A minibinder against a bacterial TonB-dependent receptor

The target was a bacterial TonB-dependent receptor, possibly a single domain of it.

Target sequence: MDTTDYELWLAINGLSKHPGKEEQYNQENNGAGITVANGNNRLSIGQYQNSINRLSQYVDYLRELDLGYIKPGLAGGVVTGYGDPQPYILPNVAIGNDNYRANIRYTPEVDGVTPETWMLNFEYRLK

Starting design: QDDDGFFFFPFFGDFDDYDDRQLEAMEAFVDFLTDLYDEQLGNAEEELEDDDDEAIREALEYAQQLFNQVMDAMEERLERARN

Here is the predicted structure of the unmutated complex.
């Protein structure tokens, strides 16, 4: 357990794309958040205007593989704003450097639950 | 009346449809996130916070408040599913 090397990031949410259903969903998912990072572990907390124009709040943990400018990983968390809170585990790819990141996240289509969705946000390092 | 707005989920459907194993997994997931946040936010506060950086202190307070709100809502949902 090492208390050095913690980073604080601002998250800027967000954009989404719902292939074949763009007219049904809000794709400008404006919001903000905070990420606390240590190594390949990232804890993100924030909010955004979701695909049905409601406020979503989220908490998630992202574990990444550091491949340099690209960092694939899995994010697990909880999101609100869709009725009851919803748990999730989703693949994520980050592209960036030590100070700036773009995160691309993917949700597969599940009938009766979720449309196929690509999500994009940005992070900027504060400390 | 169309709920297609829900969009990511390894556990399909309503919690009311979860069996006991799925509920146990969800409870373990919530406990994991809670323990991880308690450790990580505590460590971050010790390292990142200082007297001259009000913006950092406010950001960590925001994170703690939002974490509590989201996880409390999730715990309430899990309690209802255990009926």
């Amino acid at each position: 357990m090492d208390t050095t090397d913690y980073e604080l990031w601002l998250a800027i949410n967000g954009l989404s794309k719902h292939p074949g259903k763009e007219e049904q969903y809000n794709q400008e998912n404006n919001g903000a958040g905070i990420t606390v990072a240590n190594g390949n572990n990232r804890l993100s907390i924030g909010q955004y205007q979701n695909s049905i124009n409601r406020l979503s709040q989220y908490v998630d943990y992202l574990r990444e593989l550091d491949l340099g400018y690209i960092k694939p990983g899995l994010a697990g968390g909880v999101v609100t704003g869709y009725g009851d809170p919803q748990p999730y585990i989703l693949p994520n790819v980050a592209i960036g450097n030590d100070n700036y990141r773009a995160n691309i996240r993917y949700t597969p289509e599940v009938d009766g639950v979720t449309p196929e969705t690509w999500m994009l946000n940005f992070e900027y390092r504060l400390k | 009346q169309d709920d297609d707005g829900f969009f990511f989920f390894p556990f399909f459907g309503d919690f009311d449809d979860y069996d006991d194993r799925q509920l146990e997994a969800m409870e373990a997931f919530v406990d994991f996130l809670t323990d991880l946040y308690d450790e990580q936010l505590g460590n971050a506060e010790e390292e990142l916070e200082d007297d001259d950086d009000e913006a950092i202190r406010e950001a960590l307070e925001y994170a703690q408040q939002l974490f509590n709100q989201v996880m409390d809502a999730m715990e309430e949902r899990l309690e209802r599913a255990r009926n």

The 83-residue binder laid its second and third helices across the target's strands, covering Ile34, Leu43, Ile45, Val59, Tyr61 and Val78. Its phenylalanine-rich opening stretch lay near target Pro87, and its Arg77 and Arg80 paired with target Asp84. All structures and changes in binding described here were computed, and none was checked by measurement.

Round 1. Ile56→Asp was predicted to diminish binding. In the binder's third helix, the isoleucine had rested against target Leu8 and Lys127, whereas aspartate kept only Leu8. A short, charged side chain probably made a poor cover for the leucine, and it formed no salt bridge with the lysine.

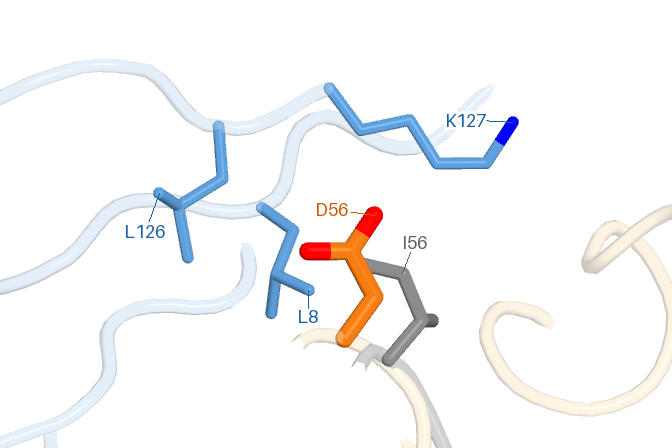
Ile56→Asp beside target Leu8, Leu126 and Lys127, with the old side chain gray, the new one orange and target residues blue. These views use one predicted model apiece and draw its polar contacts as dashes; the discussion ignores those that don't recur across predictions.

Round 2. Phe32→Val left predicted binding essentially unchanged. The ring, on the second helix, had met target Tyr61, which valine no longer steadily reached. Either that contact mattered little or gains elsewhere offset it, including hydrogen bonds from binder Gln40 to the target backbone. The starting sequence remained the working design.

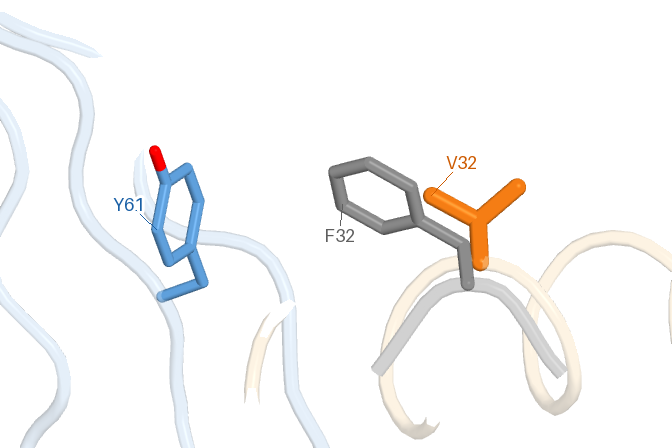
Phe32→Val near target Tyr61.

Round 3. Leu66→Ile was predicted to boost binding, and the swap was carried forward. Both side chains lay against target Ile45, Gly46 and Gln57, so their partners alone did not explain the gain. Isoleucine branches closer to the backbone and may have fitted the shallow surface over the glycine better. Binder Leu41 also came to touch target Val36.

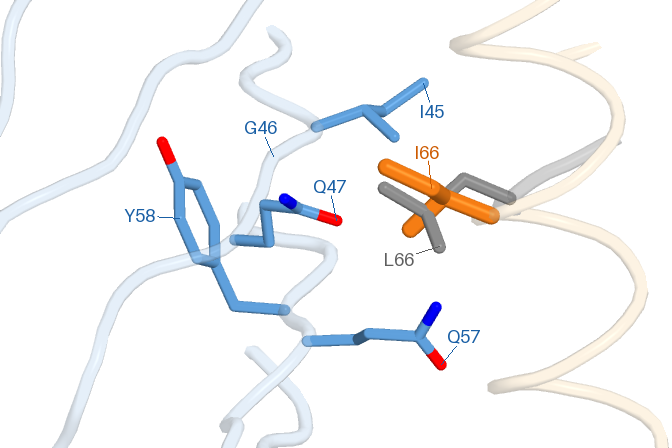
Leu66→Ile among target Ile45, Gly46, Gln47, Gln57 and Tyr58.

Round 4. With Gly5→Phe/Asn43→Gly, predicted binding was improved, and both swaps entered the working design. Position 5, in the first helix, had no steady target contact either way. At position 43, glycine gave up the asparagine's hydrogen bond to target Tyr6 and only grazed the ring. These contacts did not account for the gain, and neither swap could be credited alone.

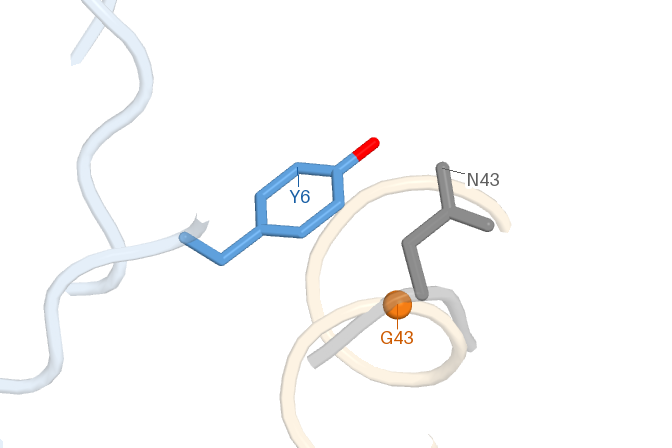
Asn43→Gly beside target Tyr6.

Round 5. The predicted effect of Asp3→Pro/Met26→Leu was neutral, and the pair was not kept. The loop proline reached target Arg63, where aspartate had had no steady partner. Leucine took over methionine's contact with target Pro87, suggesting that either nonpolar chain could serve there.

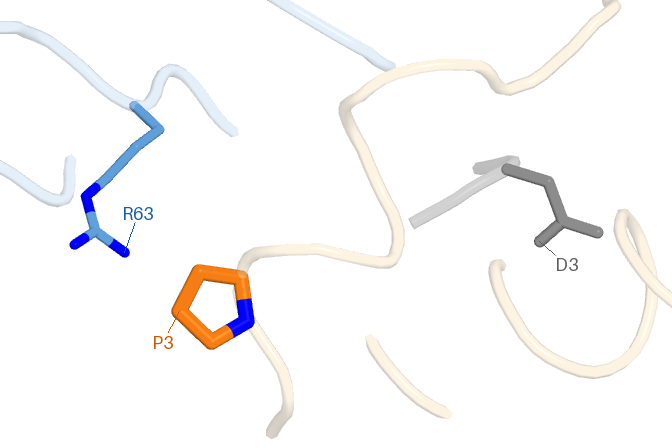
Asp3→Pro near target Arg63, with the old binder laid onto the new pose.

Round 6. Tyr37→Lys/Asp50→Glu made little difference to predicted binding and was set aside. Tyrosine had covered target Leu43 and Ile45, while lysine retained only Leu43, presumably through the hydrocarbon part of its chain. Neither acid at loop position 50 engaged the target steadily.

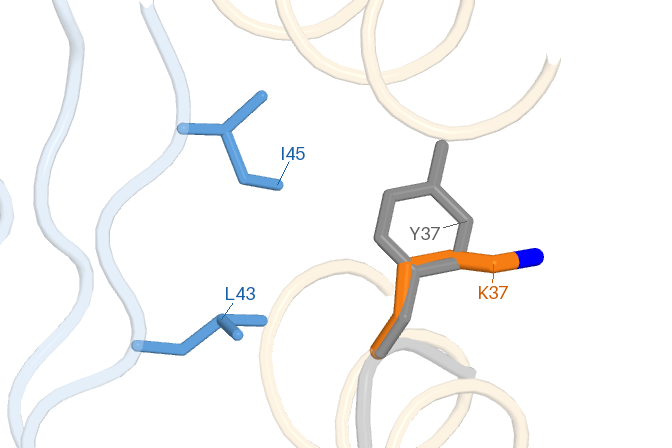
Tyr37→Lys beside target Leu43 and Ile45.

Round 7. The Ala55→Glu variant was predicted to bind more weakly than the working design. Neither residue had a steady target contact, so the cause was probably indirect. Nearby, binder Asp52 lost its salt bridge to target Lys127, and binder Ile56 replaced Leu60 against target Leu8. Another negative charge beside an acidic loop may have unsettled the start of the third helix.

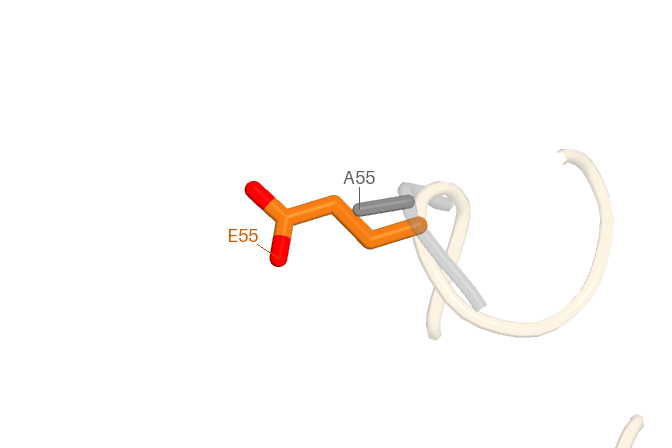
Ala55→Glu, with no target residue close enough to be drawn.

Round 8. For Leu36→Glu/Asp51→Glu, the predicted effect was negative. Leucine had spanned target Leu43 and Tyr61, but glutamate kept only the tyrosine. Binder Glu51 merely brushed target Lys127, and the salt bridge from binder Asp52 disappeared. A charge on the nonpolar patch was a plausible cause, although the swaps were not tested separately.

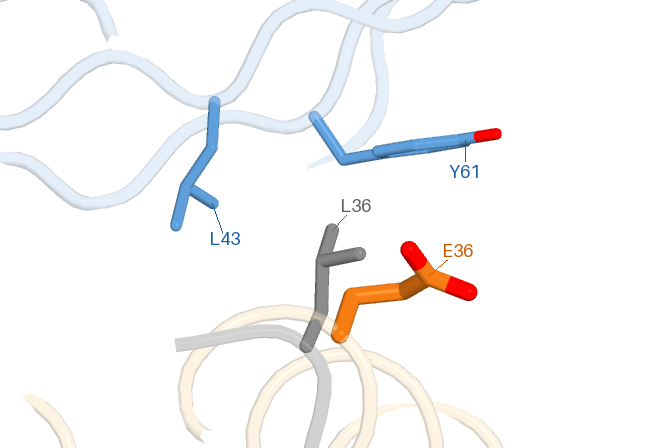
Leu36→Glu beside target Leu43 and Tyr61.

Round 9. Ala44→Ser was predicted to diminish binding sharply. The alanine's methyl group, on the second helix, had sat against target Val36. Serine lost that contact, the binder shifted, and binder Glu47 and Ile56 stopped resting against target Tyr6 and Lys127, respectively. This spot apparently had little tolerance for a hydroxyl, which is costly to bury without a partner.

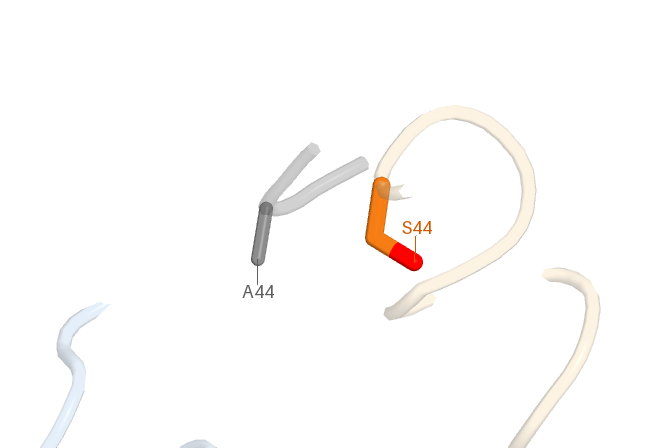
Ala44→Ser, with the old binder laid onto the new pose and no target residue close enough to be drawn.

Round 10. Predicted binding was about the same after Arg77→Val, which was not adopted. Valine still touched target Asp84 and Pro85 but could not form arginine's salt bridge. That ion pair seemed dispensable, perhaps because binder Arg80 also served Asp84 and binder Phe15 and Ala73 gained contacts on the same loop.

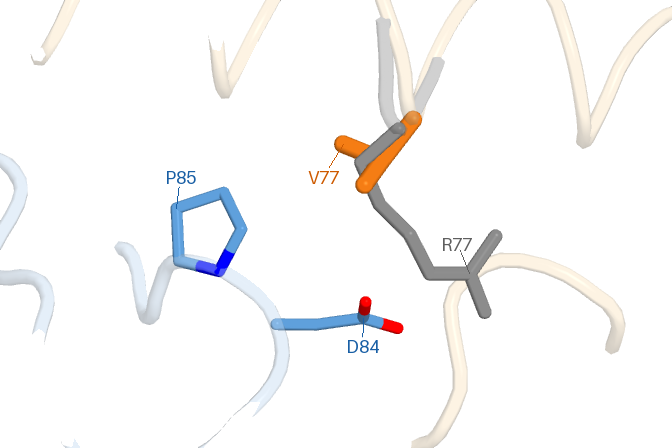
Arg77→Val beside target Asp84 and Pro85.

Round 11. Phe29→Tyr/Glu39→Ala reduced predicted binding. Tyrosine preserved the ring's contact with target Gly76 and Gly77, reached Pro87, and hydrogen-bonded to the backbone of Gly77 and Tyr88. Position 39 only skimmed target Tyr6 in either form. However, binder Leu36, Leu41 and Phe67 lost contact with target Leu43, Val36 and Ile45, respectively, which may have outweighed the new bonds. Neither swap could be blamed alone.

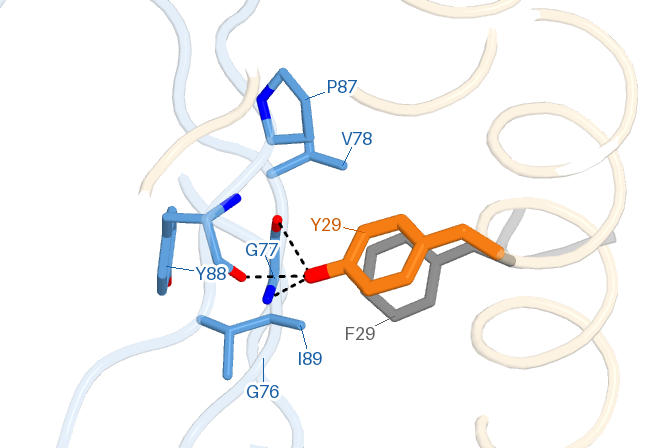
Phe29→Tyr near target Gly76, Gly77, Pro87 and Tyr88.

Round 12. Leu36→Phe had a negative predicted effect. The ring kept target Leu43 and Tyr61 and extended to Asn41, while binder Leu41 came away from target Val36. Nonpolar character was apparently not enough here, and the bulkier, flatter group may have fitted less well.

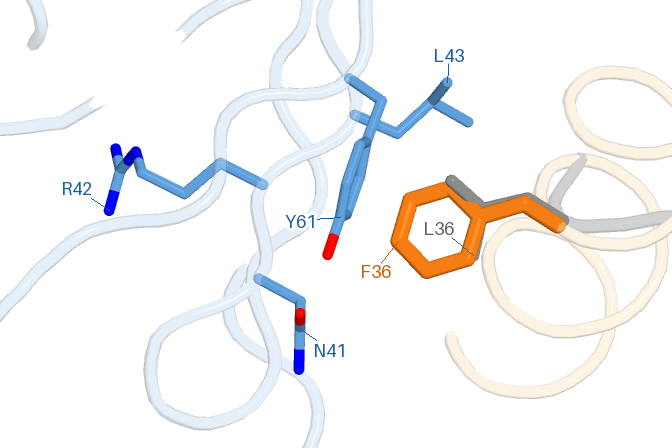
Leu36→Phe among target Asn41, Arg42, Leu43 and Tyr61.

Round 13. The Phe12→Leu/Leu33→Ile variant was predicted to bind much more weakly. The loop phenylalanine had only grazed target Ile89, and leucine found no steady partner. Position 33 exchanged light contact with target Val59, Tyr61, Gly76 and Val78 for firmer contact with Tyr61 alone. These modest changes, even with binder Leu41 leaving target Val36, did not explain so large a loss or show which swap caused it.

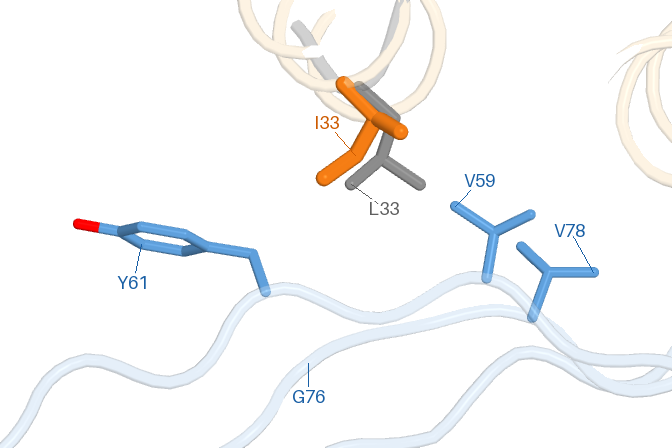
Leu33→Ile near target Val59, Tyr61, Gly76 and Val78.

Round 14. Leu36→Ile had no clear effect on predicted binding, so leucine stayed. Isoleucine retained both target Leu43 and Tyr61. Taken with the glutamate and phenylalanine variants, this suggested a preference for a medium-sized aliphatic chain. Binder Leu41 lost target Val36 here too, so that loss alone was unlikely to explain the phenylalanine result.

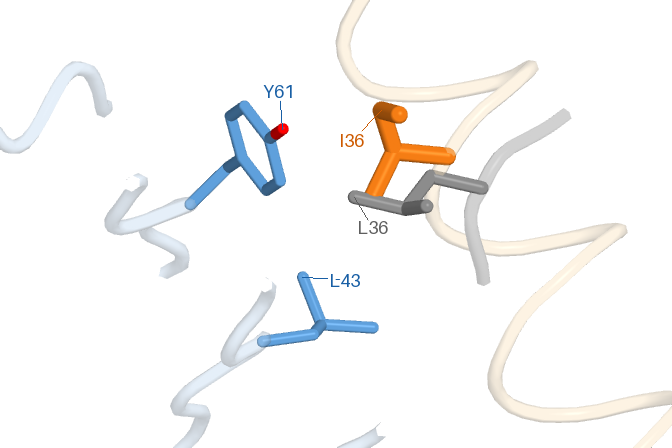
Leu36→Ile beside target Leu43 and Tyr61.

Round 15. With Tyr62→Arg, predicted binding held level and the working design stood. Arginine kept the third helix's hydrogen bond to target Gln47 but not the ring's close packing against it. A long side chain able to donate a hydrogen bond appeared sufficient.

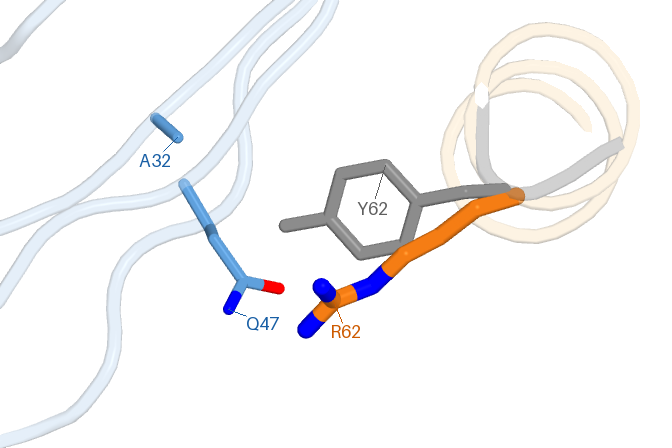
Tyr62→Arg near target Ala32 and Gln47.

Round 16. The predicted effect of Val70→Arg was strongly negative. Valine had nestled among target Gln57, Tyr58, Val59, Val78 and Thr80. With arginine, the binder could not be placed reliably, so its new contacts were unknown. A long, charged chain probably could not be accommodated in that enclosed site.

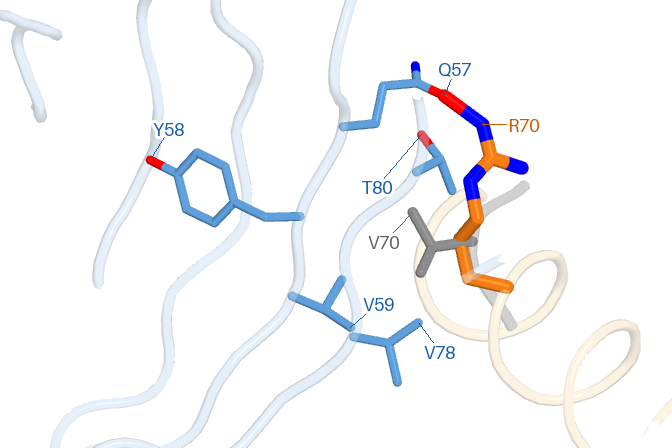
Val70→Arg with target Gln57, Tyr58, Val59, Val78 and Thr80.

Round 17. Glu47→Ile left predicted binding much as it was and was not retained. Glutamate had hydrogen-bonded to the backbone of target Tyr6 but lay close to the like charge of Asp5. Isoleucine instead rested against target Tyr6, Glu7 and Leu8. New packing and relief of repulsion may have balanced the lost bond and the loss of binder Asp52's salt bridge.

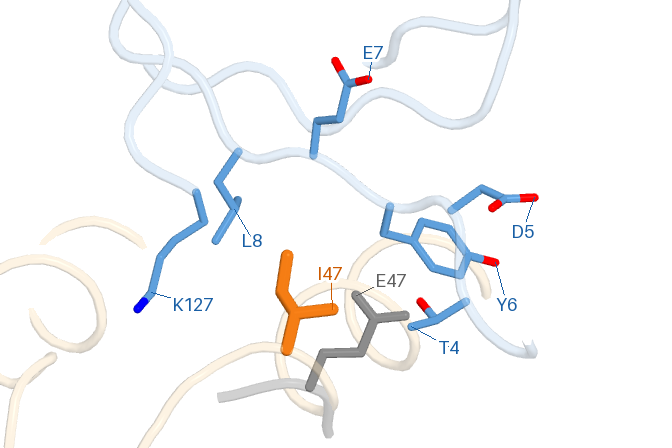
Glu47→Ile near target Asp5, Tyr6, Glu7 and Leu8.

Round 18. Gln40→Met was neutral for predicted binding and was not kept. Methionine preserved glutamine's contacts with target Tyr6 and Val36 and added Ala37 and Leu43, while binder Ile56 replaced Leu60 against target Leu8. The wider nonpolar coverage brought no evident advantage.

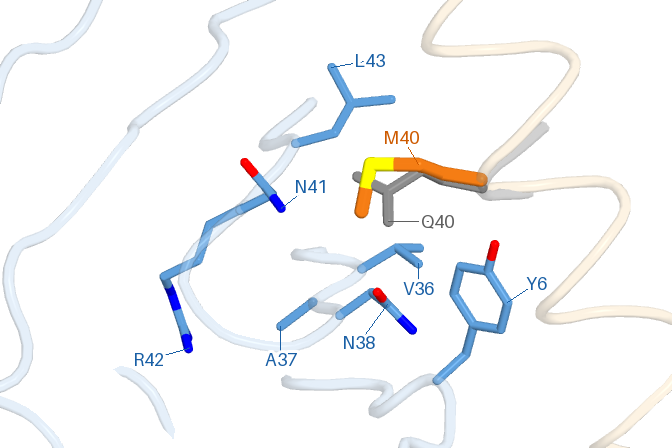
Gln40→Met among target Tyr6, Val36, Ala37 and Leu43.

The best design overall was the working design from round 4, carrying Gly5→Phe/Asn43→Gly/Leu66→Ile. It was predicted to bind far more tightly than the start, and its interface was modelled with confidence.

Final design: QDDDFFFFFPFFGDFDDYDDRQLEAMEAFVDFLTDLYDEQLGGAEEELEDDDDEAIREALEYAQQIFNQVMDAMEERLERARN

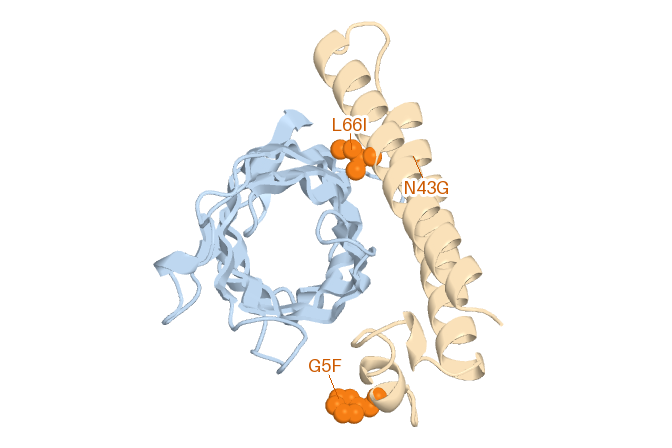
The final complex, with the target pale blue, the binder pale orange and side chains that differ from the start as orange spheres.

The predictions favored compact nonpolar side chains fitted closely to the target's strands: alanine at binder position 44 against Val36, valine at 70 beside Val59 and Val78, isoleucine at 66 over Ile45 and Gly46, and leucine or isoleucine at 36 against Leu43 and Tyr61. Near target Leu8 and Lys127, they preferred isoleucine to aspartate at binder position 56. Phe5 and Gly43 were favored only as a pair. Binder positions 32, 40, 47, 62 and 77 each accepted different chemistry, as did 26 and 37 within paired swaps.

The predictions argued against charge or a hydroxyl at the close-fitting nonpolar sites, a phenyl ring at 36, glutamate at 55, and the paired swaps at 12 and 33 or at 29 and 39. On this target, they rewarded fit more reliably than added contacts or hydrogen bonds.